# Designing a minibinder for a Pseudopedobacter acetyltransferase

The surface this binder covers spans a helix, neighbouring strands and a loop, mixing aromatic side chains with charged and polar ones. It belongs to a GCN5-related N-acetyltransferase from Pseudopedobacter. All structures and outcomes here are computed, and none has been measured.

Target: MSAAIYLRELSIEDAEILYKWRNEPEIWVFTKFRPLTEVTLETETKWLKKVLNNKNEYRFAICLSQDDKYVGNVQLLNVENGNAELHIFVGVRTLWGKGIGKAATINILDFAFYELKLESIFLEVHKENKKAKGIYNSLGFRELNRKGQEGNTFAYMELRSKSYRMNCEKLKLKKVS

Starting binder, 66 residues: MPPRPSFFKTMREFIRYLRRRRDDSPEDLRAALRFLRRARPETRSGFFRRQFDSLIRIVLDRLARA

Predicted structure:
């Protein structure tokens, strides 16, 4: 891991930071999140209470190992039939470009493939988000052809367990200095 | 759907404990370190091992400043 982060379960108390991020539109520019009104602490807390009871999801807080600062979310949604959808954001914009997103993605992929033993992970990435697409390509994600792709601003990508395991073995060999 | 691993519960309890105790006495930090090392998974899952190792590093850094 190049960036020193760890993952812990997202908690209801995280609403105190998360609702502020919801109200920073720059964070969501490459997402579908477009709130019509300001998100309040109460609204975010109620939302967290609802989603954290969902057994088909695993939601994590991304924290800096240095000072335990909560800096983003990474999660697996719609976990069923050996598959899941990956969603991630880093909420602290001054920490963008420091490898945090990639480190969190690797962490949750290890969880998905080695702990949950899932077969495939899917994600959507904004076609103009070249940095994120580059990261996903480097991890072995491949873009899928989907029905109704015309006019779509998002690419749909898949990573299969076998491909991830092979890529991890190659990276281990390269890290032997 | 596989059941949630017990390491999530252990991490939750430990993080809650650290957040309640803001005074980082060396005795409390050493107790926290012993707990983390005993609860740390060996090699079955790289994911949980890395999270515990990060928590251990946090405690060690605080202990070094004590």
């Amino acid at each position: 891991m190049s960036a020193a982060i760890y993952l812990r379960e997202l908690s209801i108390e995280d609403a105190e930071i998360l609702y502020k991020w919801r109200n920073e539109p720059e964070i969501w520019v490459f997402t579908k999140f477009r709130p019509l009104t300001e998100v309040t602490l109460e609204t975010e807390t109620k939302w967290l209470k609802k989603v954290l009871n969902n057994k088909n999801e695993y939601r994590f807080a991304i924290c800096l190992s240095q000072d335990d600062k909560y800096v983003g979310n990474v999660q697996l949604l719609n976990v069923e039939n050996g598959n899941a959808e990956l969603h991630i954001f880093v909420g602290v914009r001054t920490l963008w470009g420091k490898g945090i997103g990639k480190a969190a993605t690797i962490n949750i992929l290890d969880f998905a493939f080695y702990e949950l033993k899932l077969e495939s992970i899917f994600l959507e990435v904004h076609k103009e988000n070249k940095k994120a697409k580059g990261i996903y390509n480097s991890l072995g994600f491949r873009e899928l052809n989907r029905k109704g792709q015309e006019g779509n601003t998002f690419a749909y990508m898949e990573l299969r367990s076998k491909s991830y395991r092979m890529n991890c073995e190659k990276l281990k060999l390269k890290k032997v200095s | 759907m596989p059941p949630r691993p017990s390491f999530f519960k252990t991490m939750r309890e430990f993080i809650r404990y650290l957040r309640r105790r803001r005074d980082d006495s060396p005795e409390d930090l050493r107790a926290a370190l012993r707990f983390l090392r005993r609860a740390r998974p060996e090699t079955r899952s790289g994911f949980f091992r890395r999270q515990f190792d990060s928590l251990i590093r946090i405690v060690l850094d605080r202990l070094a400043r004590a």

The binder meets the target mainly through its first and third helices. Each mutant is made from, and compared with, the current lead, initially the starting design.

1. What does S54G do to complex formation? Prediction: it favours it, and the mutant becomes the lead. In binder helix 3, S54 rests against target Y6 and hydrogen-bonds to target S65, whereas glycine only grazes them. Binder R57 gains contact with S65, while binder S45 and F47 lose some packing. Removing the side chain may let the helix settle differently.

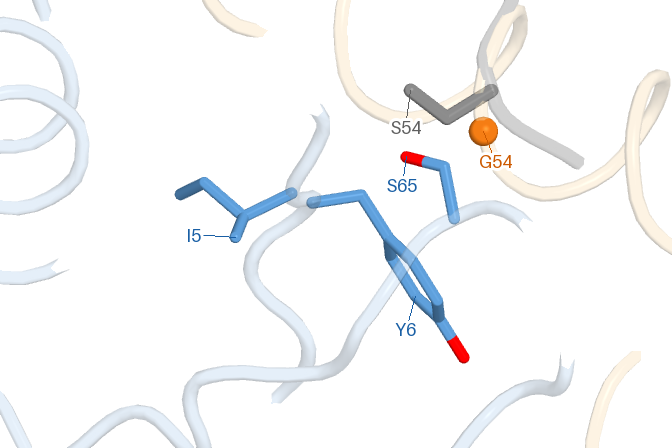
S54G beside target Y6 and S65, with the old side chain gray, the new one orange and target residues blue. Throughout, dashed lines are the polar contacts of just the one model drawn; the description keeps to bonds found in a majority of the models.

2. Does F48Y raise, lower or preserve binding? Prediction: it lowers it, so the lead stays. Both rings pack against target E115 from helix 3, and new contacts appear elsewhere, including a salt bridge from binder R19 to target D68. The contacts don't explain the decline, though the added hydroxyl may be awkward to accommodate.

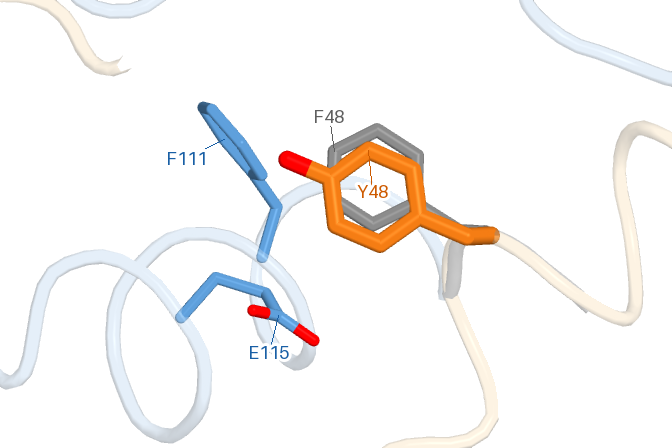
F48Y with target F111 and E115.

3. True or false: R4P/F47V binds less well than the current lead. Prediction: true, by a wide margin, and it is dropped. No reliable complex emerges. Binder R4, in the opening loop, only brushes target E9, but F47 in helix 3 lies against target F60, N107, D110 and F111. Losing that ring is the likelier cause, although this pair cannot separate the two.

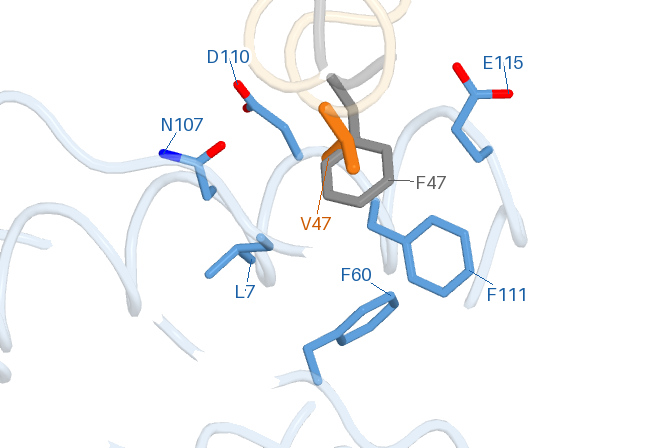
F47V overlaid on the earlier pose, with target F60, N107, D110 and F111.

4. Is R4Q/G46I a worse binder than the current lead? Prediction: no, it's better, and both mutations are kept. Position 4 trades a glancing contact with target E9 for one with target E115. At the start of helix 3, I46 packs on target D110, where glycine had no stable contact, while binder R50 loses a hydrogen bond to target N107. The added packing may help, but neither mutation can be credited alone.

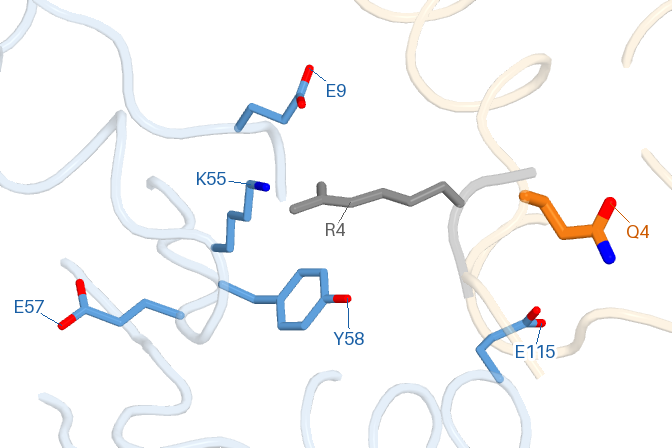
R4Q with target E9, Y58 and E115 among its neighbours.

5. Imagine the current lead with only M11H changed. How does its affinity compare? Prediction: far lower, and the lead stands. M11, in helix 1, makes just faint contact with target L7, yet histidine leaves the binder without a dependable pose. Perhaps the flexible, nonpolar methionine supports the binder's own packing.

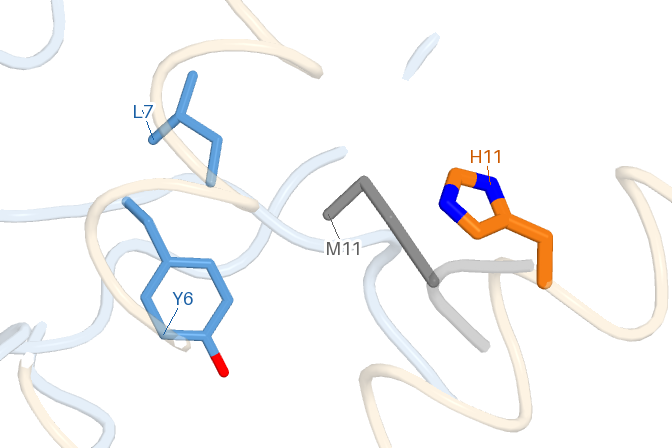
M11H overlaid on the earlier pose, near target Y6 and L7.

6. How does E42R affect complex formation? Prediction: it disfavours it, and is not kept. Neither residue at this binder loop position holds a contact with the target, although binder I46 loses its packing on target D110. The charge reversal may disturb the loop leading into helix 3, but the contacts offer no direct explanation.

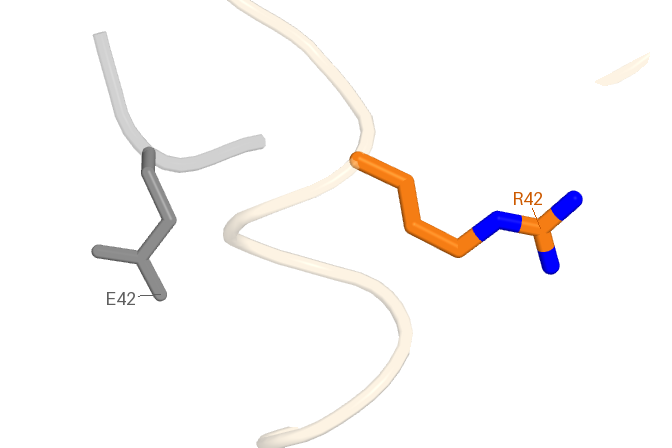
E42R with the old binder overlaid on the new pose and no target residue close enough to draw.

7. Consider F48I: is binding raised, lowered or preserved? Prediction: sharply lowered, so phenylalanine stays. Isoleucine still touches target E115, so a lost partner is not the explanation. Since tyrosine also fares worse, the position seems to prefer a flat, wholly nonpolar ring.

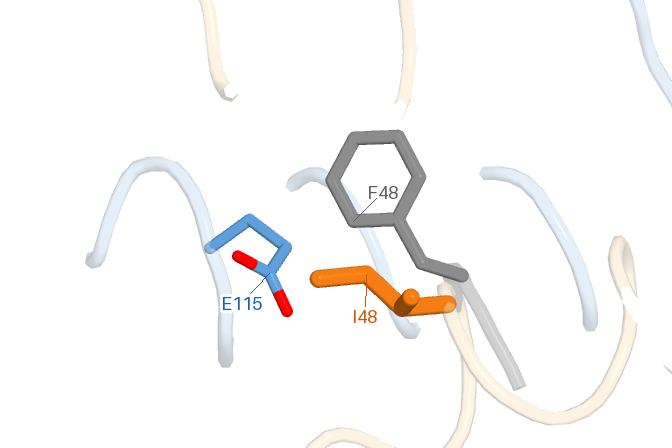
F48I beside target E115.

8. True or false: R22K weakens binding relative to the current lead. Prediction: false, it binds about as well, and the lead is unchanged. Neither side chain engages the target from this binder loop, and the positive charge is conserved, which probably explains the tolerance.

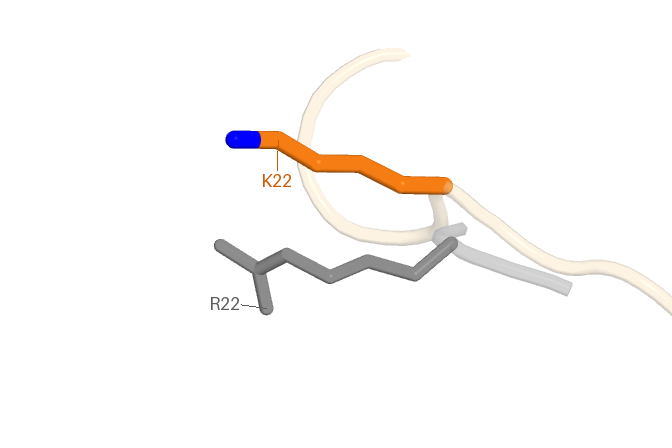
R22K, with no target residue close enough to draw.

9. Is Q51T worse at binding than the current lead? Prediction: yes, much worse, and it is discarded. From helix 3, Q51 packs on target L7 and hydrogen-bonds to both the L7 backbone and target N107. With threonine, no convincing complex forms. Its short side chain probably cannot span the two partners as glutamine's amide does.

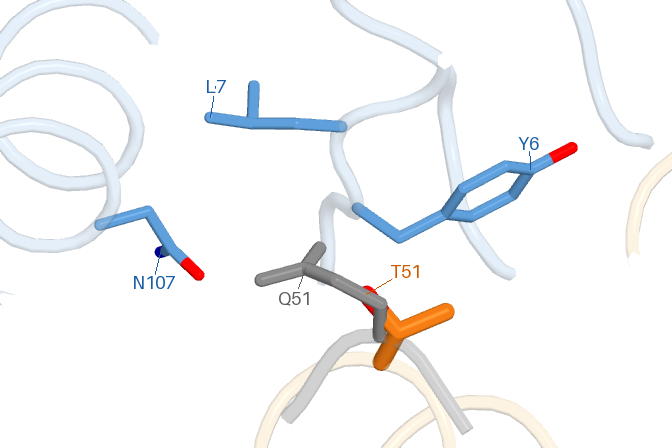
Q51T with target Y6, L7 and N107.

10. Suppose the only difference is I46T. How does affinity compare? Prediction: roughly unchanged, so isoleucine remains. Packing against target D110 gives way to light contact with D110 and target E115. Close hydrophobic packing here appears dispensable.

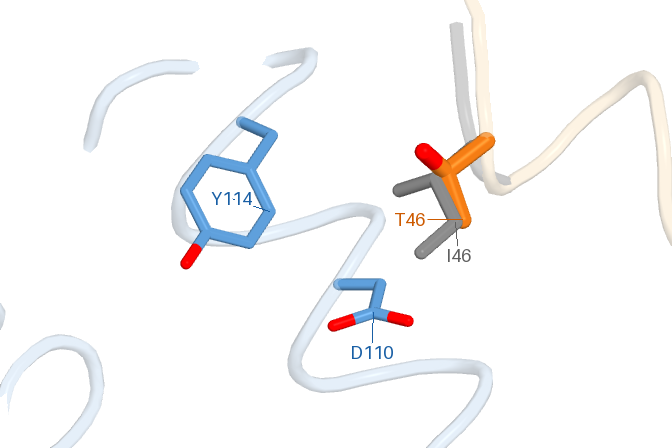
I46T near target D110 and Y114.

11. What does D61N mean for complex formation? Prediction: it is favoured, and this mutant takes the lead. Late in helix 3, D61 only skims target S65 and Q66, whereas asparagine hydrogen-bonds to the Q66 backbone. An amide can donate a hydrogen bond where a carboxylate cannot, and shedding negative charge may also suit a target loop that carries D68.

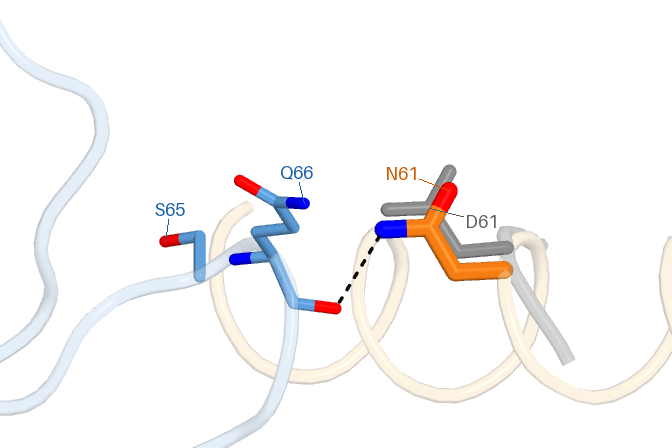
D61N beside target S65 and Q66.

12. Does I58V raise, lower or preserve binding? Prediction: it preserves it, without displacing the lead. In helix 3, both residues pack on target Y6, S65 and D68 and share a backbone hydrogen bond with S65. Binder N61 adds contacts with target S65 and Q66, to no clear benefit. The smaller branched side chain seems sufficient.

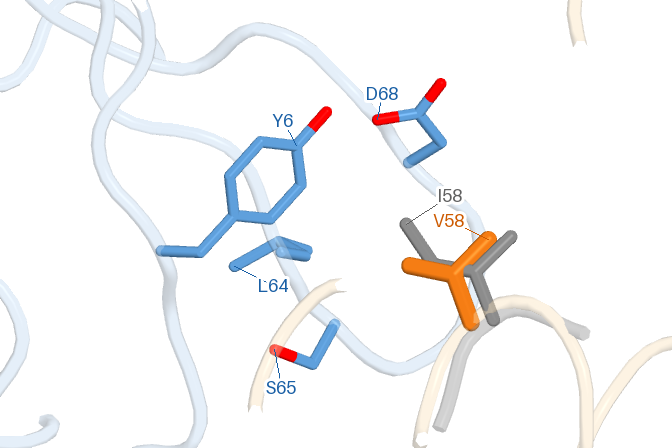
I58V with target Y6, L64, S65 and D68.

13. True or false: M11H, now made on the lead carrying N61, reduces binding. Prediction: true, severely, and it is set aside. Methionine grazes target Y6 and L7, while histidine packs on target R8 and binder I15 picks up Y6. These added contacts don't account for the loss, which again hints at a structural role for methionine.

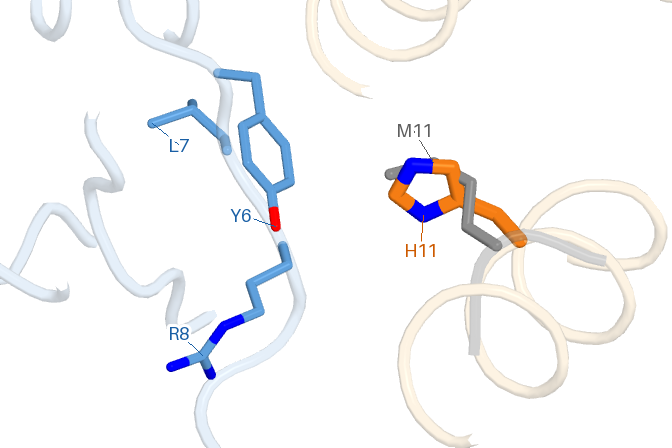
M11H with target Y6, L7 and R8.

14. Is F47V alone worse at binding than the current lead? Prediction: yes, far worse, so F47 stays. Its ring nestles against target F60, N107 and F111, and with valine the binder finds no reliable placement. Valine is presumably too small for this aromatic patch, and it could account for the R4P/F47V result by itself.

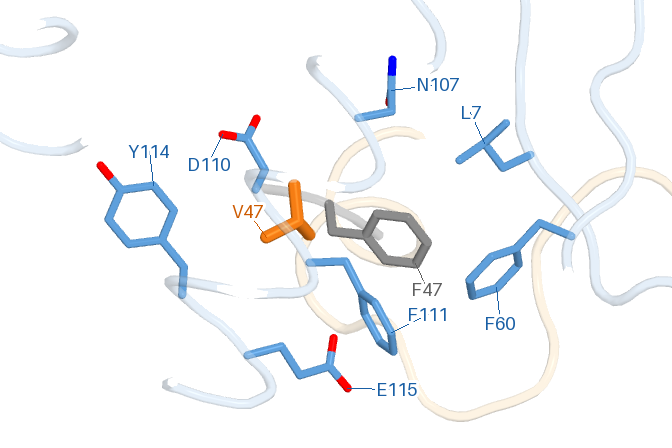
F47V with target F60, N107 and F111 among the surrounding residues.

15. Picture the current lead with just I46R. Where does its affinity stand? Prediction: about level, and the lead holds. Isoleucine's packing on target D110 and Y114 is exchanged for a salt bridge to D110. With threonine also tolerated, this position seems to accept quite different chemistries.

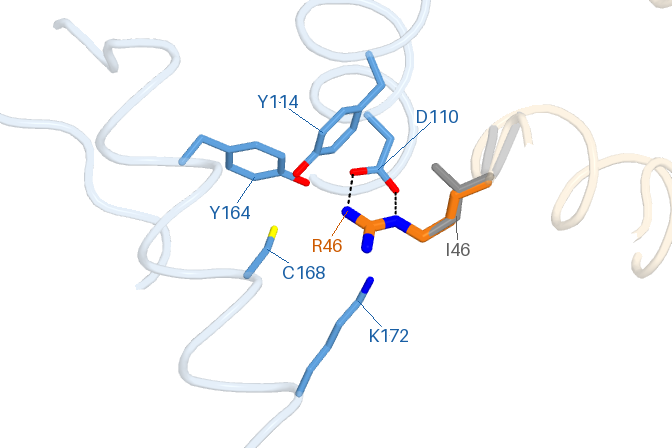
I46R near target D110 and Y114.

16. How does M11T/R50E affect complex formation? Prediction: it strongly disfavours it, and neither mutation is kept. No trustworthy pose results. Binder M11 lightly touches target Y6 and L7, and R50, in helix 3, forms a salt bridge with target D110. Glutamate would put like charges together, but position 11 is sensitive too, so either change could be responsible.

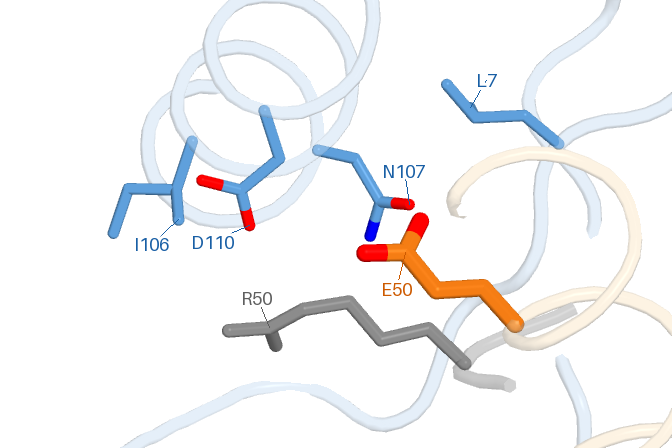
R50E overlaid on the earlier pose, with target N107 and D110.

The best design overall is mutant 11, carrying R4Q/G46I/S54G/D61N. It is predicted to bind far better than the starting design, with a confidently modelled interface.

Final binder: MPPQPSFFKTMREFIRYLRRRRDDSPEDLRAALRFLRRARPETRSIFFRRQFDGLIRIVLNRLARA

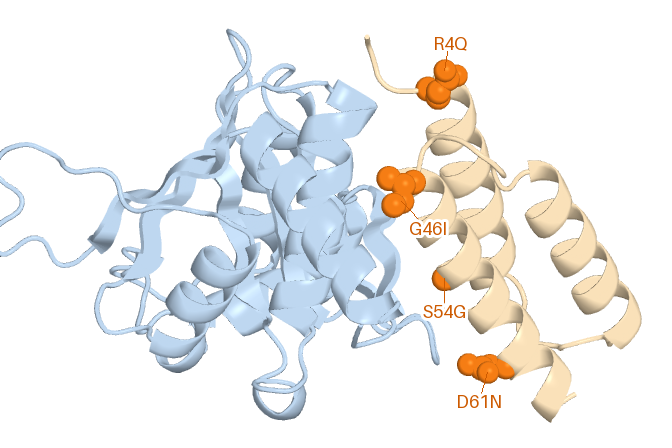
The final complex, with the target pale blue, the binder pale orange and side chains that differ from the start as orange spheres.

So what does this target want? The predictions favour a binder anchored by helix 3: a large aromatic at 47 against target F60 and F111, phenylalanine at 48 against target E115, and a long amide at 51 linking the target's L7 backbone and N107. Further along, they favour glycine over serine at binder position 54, a branched hydrophobe at 58, and asparagine over aspartate at 61, facing the target's Q66 backbone.

The modelled interface also pairs binder R50 with target D110, R12 with target E9, and F8 with target F60 and F111, though none of these is tested alone. Binder position 46 accepts isoleucine, threonine or arginine. The predictions argue against shrinking binder F47 or Q51, putting tyrosine or isoleucine at 48, reversing the charge at 42, or placing histidine at 11, even though those last two positions have little or no contact with the target.